Biochemist: The target is a Burkholderiales acyl-CoA thioesterase-like N-terminal HotDog domain-containing protein, possibly just one domain: MSDSNYFTRMQRGLASAPAVAGLLGGVVRVADLVAGTLESDYIATRAFLNPAGQVQGGMLGAMLDDVTAMLVTATLADGEFCTTLNLNLSFLRPAQAGPLLGRARLERRGRNVCNVVGELRQDGQVVAIATAICMLVRPA

The starting binder is a nanobody: QVQLVESGGGLVQAGGSLRLSCAASGFTFENDRHYWYRQAPGKEREWVAAILSKPSRLEYADSVKGRFTISRDNAKNTVYLQMNSLKPEDTAVYYCYVEDDETYWGQGTQVTVSA

Co-folded model of the target and the binder:
């Protein structure tokens, strides 16, 4: 991991987290780039609930998009960024308002494309999973 | 073996205060997430407060913000919930919960707030 990349600067408080992290209550807890993993904490607020009082699937999807993309971001050289080309979601259990734990693992890293898997956990159970395809983008 | 034991519950009048404790034993916690949940009779268990590790971050359910404070004393391996300005709606069994690689629930302590 480069000492000067965006992820490192963000973790040191030298760069702002993405604005969406504020909405999602998202904070990276730990990254292990040797293992190719990252964990983040999230908070689902009452604003995220459907009429049945459960977290909307789209909001869980946003958390999974964030944690998978953040893992890729942590691996980037300075000046690179990633963009998600595909995000496939499966919702396994209802989620309630409150904390959720996001975990991502890098499945493959090609020259220009990464495959990442992610899961969200609440109350010790996996509530949603994702597979993501991310394209690495270099400045012109 | 890991055990979480809650204490400090009891009967209190509305407007009063209680401090709950959750003592952990059984192994060394390194980067634990610590939570309080509660469950009123006939209702679903609901989240109340959390300490999230790295960076240390305190979060509260909307219903308790400004009235409840979660804290941790690492030397005593104990998490606290200070509950002020208690309301009858706070009546519930309160559970501590820890999540890391494994998950652990306490047995609960009853809090009853009379009008």
């Amino acid at each position: 991991m480069s000492d000067s990349n965006y992820f490192t600067r963000m973790q040191r408080g030298l760069a702002s987290a993405p604005a969406v992290a504020g909405l999602l209550g998202g904070v990276v807890r730990v990254a292990d780039l040797v293992a190719g993993t990252l964990e983040s904490d999230y908070i689902a607020t009452r604003a995220f609930l459907n009429p049945a009082g459960q977290v909307q699937g789209g909001m869980l999807g946003a958390m999974l998009d964030d944690v998978t993309a953040m893992l890729v971001t942590a691996t980037l050289a300075d000046g690179e960024f990633c963009t998600t080309l595909n995000l496939n979601l499966s919702f396994l259990r209802p989620a309630q308002a409150g904390p959720l734990l996001g975990r991502a693992r890098l499945e493959r890293r090609g020259r220009n494309v990464c495959n990442v898997v992610g899961e969200l956990r609440q109350d010790g159970q996996v509530v949603a999973i994702a597979t993501a395809i991310c394209m690495l983008v270099r400045p012109a | 073996q890991v055990q979480l034991v809650e204490s400090g519950g009891g009967l209190v009048q509305a407007g009063g205060s209680l401090r709950l404790s959750c003592a952990a034993s059984g192994f060394t916690f390194e980067n634990d997430r610590h939570y309080w949940y509660r469950q009123a009779p006939g209702k679903e268990r609901e989240w109340v407060a959390a300490i999230l590790s790295k960076p240390s971050r305190l979060e509260y359910a909307d219903s308790v913000k400004g009235r409840f404070t979660i804290s941790r004393d690492n030397a005593k391996n104990t998490v606290y919930l200070q509950m002020n300005s208690l309301k009858p709606e706070d009546t519930a069994v309160y559970y501590c919960y820890v999540e890391d690689d494994e998950t652990y629930w306490g047995q609960g302590t009853q809090v009853t707030v009379s009008a």

Where does it sit?

Structural biologist: On strands and nearby loops, where the target's nonpolar V27, I43, P99 and L101 lie among its acidic E39, D41 and D123 and basic R29, R103 and R121. Numbering is sequential along each chain, not by an antibody scheme. Every structure and effect on binding here is computed rather than measured. Each round changes the reference, our best nanobody so far.

Biochemist: What happens with R33K and E59L?

Structural biologist: Predicted affinity falls sharply. In CDR1, R33 forms salt bridges with target E39 and D41 and rests against target R29 and L101, while E59 in CDR2 meets target I43. The variant cannot be placed reliably. Lysine may be unable to span two acids as arginine does, though E59L could also contribute.

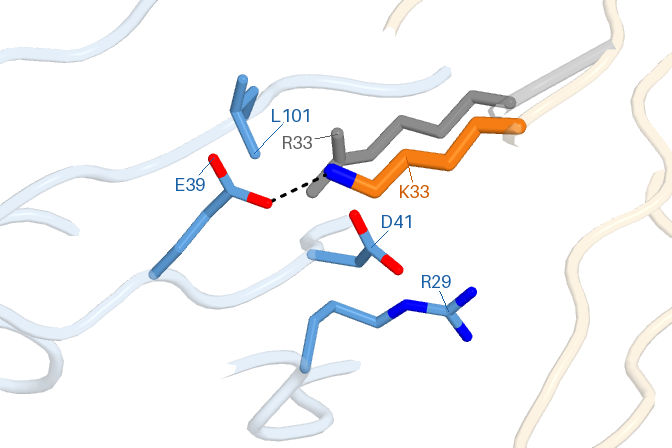
R33K beside target R29, E39, D41 and L101, with the old side chain gray, the new one orange and target residues blue. Each close-up shows one of several predicted models, with close polar atoms joined by dashes; some don't hold up in repeat predictions, and the text doesn't count them.

Biochemist: And R33S with Y97D?

Structural biologist: The calculation strongly disfavors them, and no dependable pose emerges. Serine cannot replace R33's salt bridges. Y97 in CDR3 lies against target D123 and hydrogen-bonds to the target's G124 backbone, so aspartate there probably sets one acid against another.

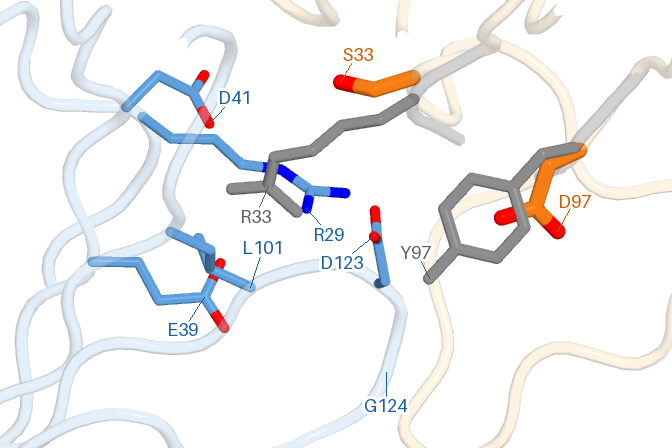
R33S and Y97D laid onto the reference pose, near target E39, D41, D123 and G124.

Biochemist: What about L52I with Y97S?

Structural biologist: Predicted affinity falls. Isoleucine keeps the CDR2 leucine's contact with target D41, but S97 has no steady partner, and the binder's Y37 stops packing against target D123. Thinner coverage of that loop may be responsible, although R33 also loses its packing with target D41.

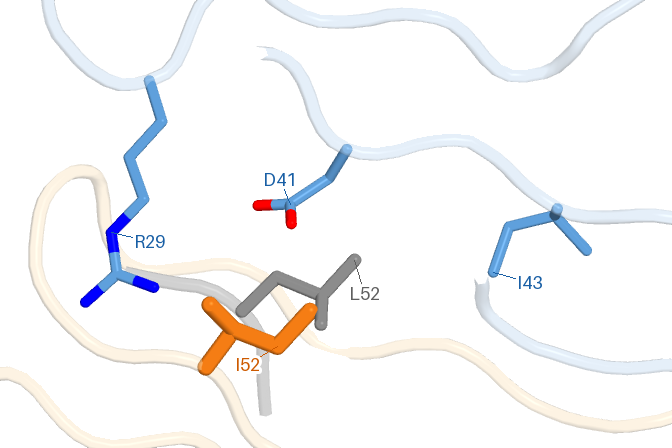
L52I with target R29, D41 and I43.

Biochemist: At the same positions, L52Y and Y97F?

Structural biologist: Predicted affinity rises, and both changes enter the reference. Y52 still meets target D41, and F97 keeps a ring against target D123 while giving up the bond to target G124. The binder's S53 also loses its hydrogen bond to target R29, so the contacts don't explain the gain.

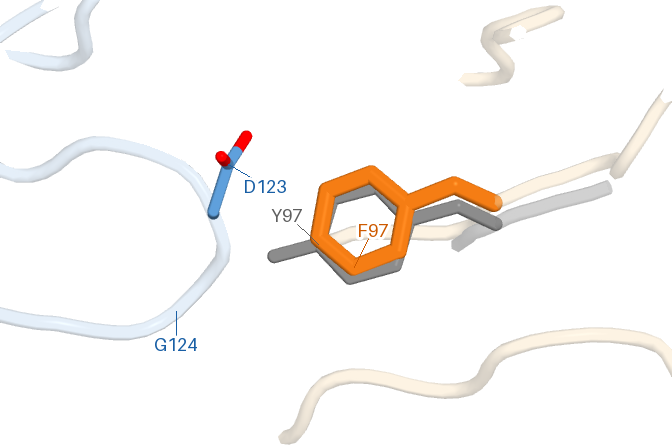
Y97F beside target D123 and G124.

Biochemist: How do Y52R and E59T fare?

Structural biologist: They are heavily disfavored by the calculation. Yet R52 adds a salt bridge to target D41 and contact with target V27, while T59 still touches target I43. The cause is unclear, but a new charge pair evidently guarantees nothing.

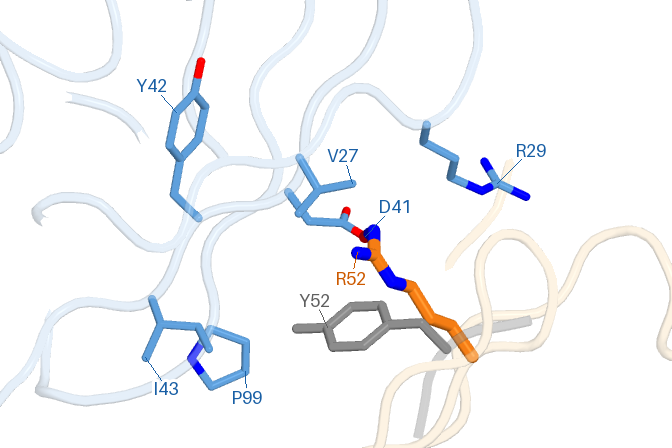
Y52R among target V27, D41, Y42 and I43.

Biochemist: Suppose we take N31V and Y52G.

Structural biologist: Predicted affinity falls steeply, with no trustworthy placement. N31 in CDR1 bonds to target R29 through its own backbone, which valine could in principle preserve. Glycine removes the whole side chain facing target D41, making it my likelier suspect.

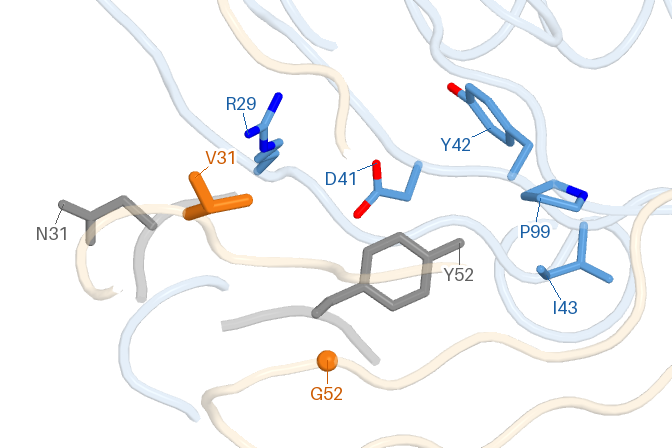
Y52G and N31V near target R29, D41 and I43.

Biochemist: What do Y35R and D101G do?

Structural biologist: They bring a large fall in predicted affinity. Position 35 in CDR1 still contacts target P99, but glycine removes the salt bridge from D101 in CDR3 to target R103. Aromatic rings pack well against proline, so losing either the ring or the charge pair could matter.

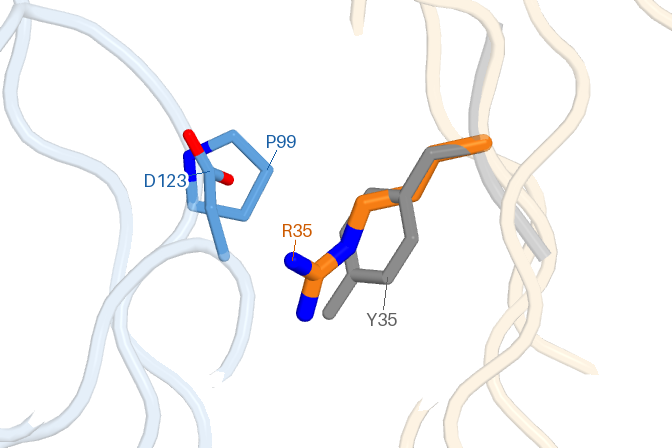
Y35R with target P99 and D123.

Biochemist: And R57K together with F97V?

Structural biologist: Predicted affinity is about level, so the reference stays. In CDR2, lysine preserves arginine's contact with target V27 and its bond to the target's G25 backbone. V97 lets go of target D123, but framework R45 and W105 gain polar contacts with that acid, perhaps compensating.

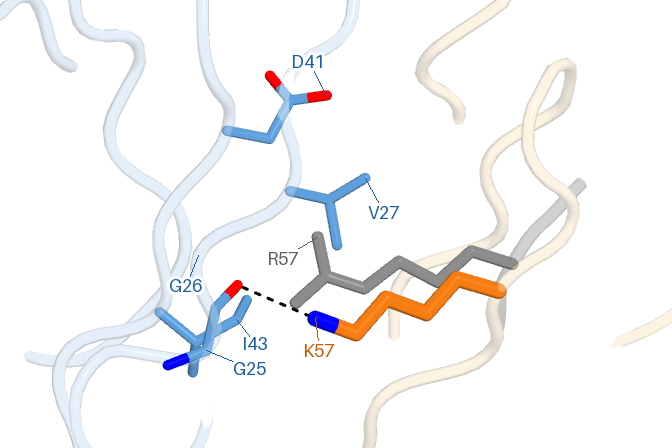
R57K near target G25, V27 and D41.

Biochemist: What of Y52F with K54Y?

Structural biologist: That pair is disfavored by the calculation. F52 still lies against target D41, and position 54 in CDR2 only grazes the target before and after. Y52's hydroxyl may suit those polar surroundings, but the contacts don't establish that or clear K54Y.

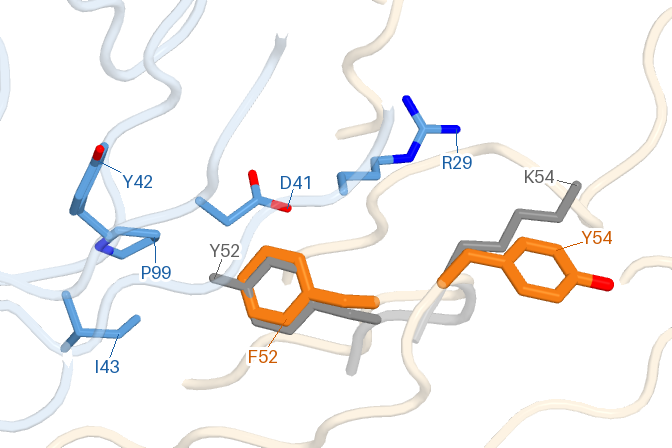
Y52F and K54Y beside target R29, D41 and I43.

Biochemist: How about N31L and D100E?

Structural biologist: The calculation has no real preference, and neither is kept. L31 loses the backbone bond to target R29. In CDR3, D100 only brushes target R29 and R103, whereas the longer glutamate forms a salt bridge with the first and bonds to the second through its own backbone. Gain and loss may cancel.

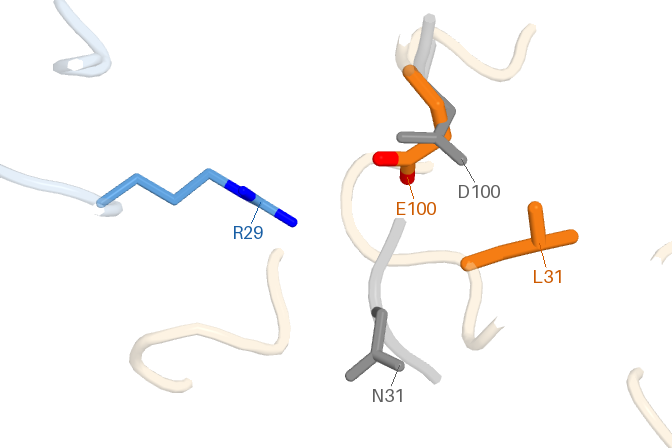
D100E and N31L with target R29.

Biochemist: What follows from D32Y and S53G?

Structural biologist: A rise in predicted affinity makes this the reference. Position 32 in CDR1 only skims target R29 either way, and position 53 in CDR2 has no steady contact before or after. However, the binder's R57 trades its bond to target G25 for a salt bridge with target D41. The benefit may be indirect, perhaps through glycine letting the loop settle differently.

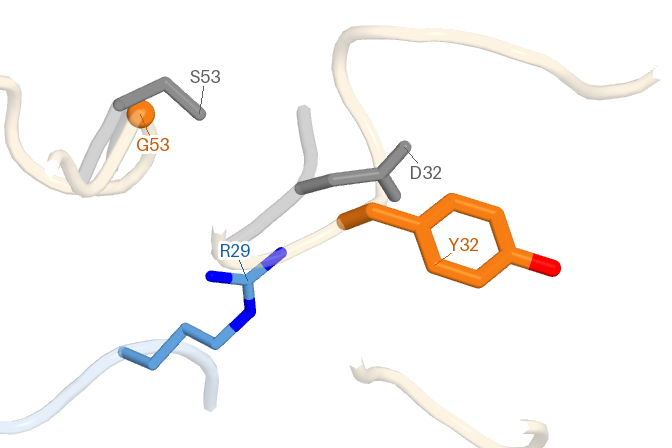
D32Y and S53G near target R29.

Biochemist: And P55R with E99Y?

Structural biologist: Predicted affinity falls a long way, leaving the pose uncertain. In the reference, P55 in CDR2 touches target V27, and E99 in CDR3 touches target L101. Both replacements are bulkier and might crowd the interface, and losing proline could loosen its loop.

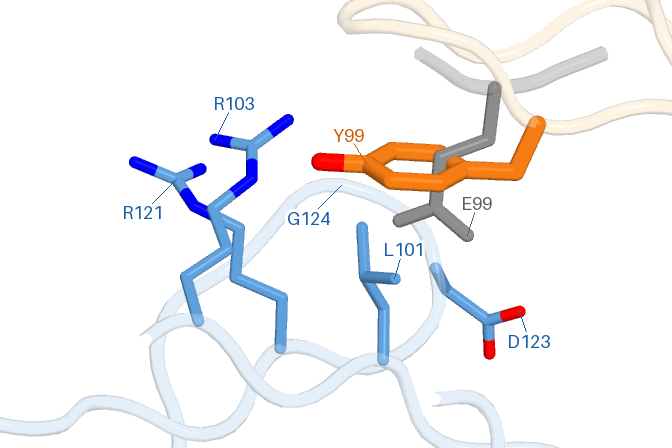
E99Y among target L101, R103 and R121.

Biochemist: What about Y35A and E99K?

Structural biologist: The calculation strongly disfavors them and finds no convincing arrangement. Alanine removes the ring against target P99, while lysine would bring positive charge near target R103 and R121. Either could be costly.

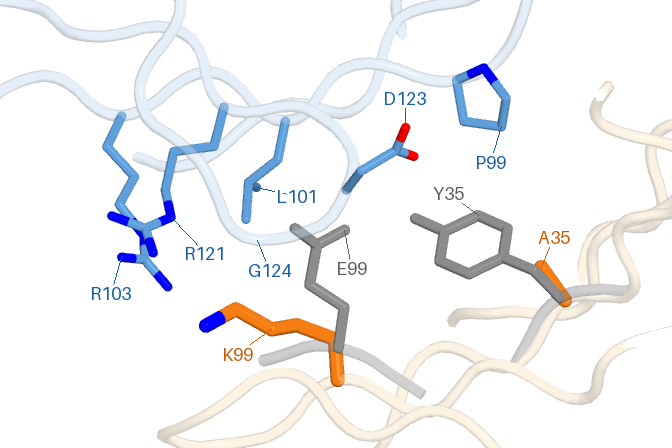
E99K and Y35A laid onto the reference pose, near target P99, L101, R103 and R121.

Biochemist: How does a round with Y32L and T103V go?

Structural biologist: Predicted affinity hardly moves, and the reference stands. L32 remains at the fringe of target R29, and valine in CDR3 meets target G124 as the similarly shaped threonine does. The binder's E99 and W105 lose their packing with target L101 and D123, respectively, at little apparent cost.

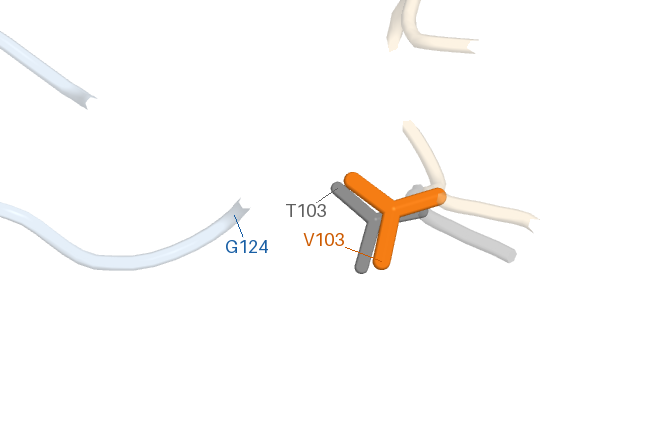
T103V beside target G124.

Biochemist: And Y52L with G53S, restoring two starting residues?

Structural biologist: Here predicted affinity falls. L52 still touches target D41, and S53, where glycine had no partner, just grazes it. R57 loses its salt bridge to that acid, and framework W47 loses target I43. Those losses may outweigh the restored links from R57 to target G25 and from E99 to target R121.

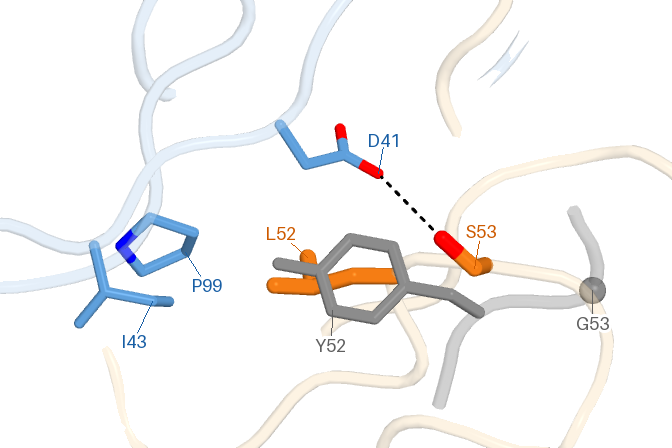
Y52L and G53S with target D41, I43 and P99.

Biochemist: What happens with Y35M and D101N?

Structural biologist: They are strongly disfavored by the calculation. Methionine keeps contact with target P99, but neutral asparagine gives up the salt bridge to target R103, and the binder's N31 and R33 lose contacts with target R29. Removing a negative charge near target E39 apparently cannot make up for these differences.

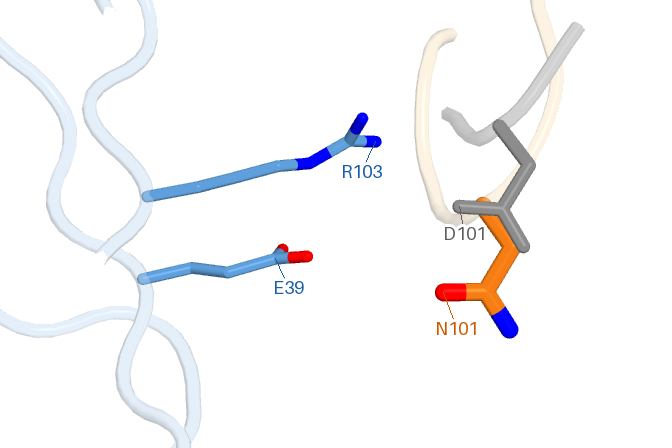
D101N near target E39 and R103.

Biochemist: Which design comes out best overall?

Structural biologist: The one carrying D32Y, L52Y, S53G and Y97F: QVQLVESGGGLVQAGGSLRLSCAASGFTFENYRHYWYRQAPGKEREWVAAIYGKPSRLEYADSVKGRFTISRDNAKNTVYLQMNSLKPEDTAVYYCFVEDDETYWGQGTQVTVSA

Its predicted affinity is far above the start's, with moderate confidence in the modelled interface.

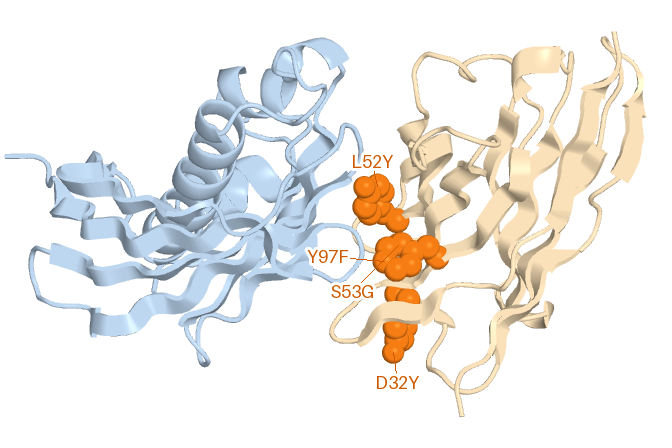
The whole final complex, with the target pale blue, the binder pale orange and side chains that differ from the start as orange spheres.

Biochemist: So what does this target want from a binder?

Structural biologist: The changes come in pairs, so individual preferences are inferences. The predictions favor arginine at binder position 33 to bridge target E39 and D41, a basic residue at 57, and an acid at 101 facing target R103. They favor tyrosine at 35 against target P99, and tyrosine at 52 against target D41 with glycine beside it at 53. The framework contributes too: W47 covers target I43 and P99, while Y37, R45 and W105 join F97 around target D123.

Binder positions 32 and 103 look tolerant, whereas P55 and E99 seem worth keeping. The calculation disfavors designs that replace R33 or Y52, put aspartate or serine at 97, put lysine or tyrosine at 99, or give up the Y35 ring together with the D101 charge.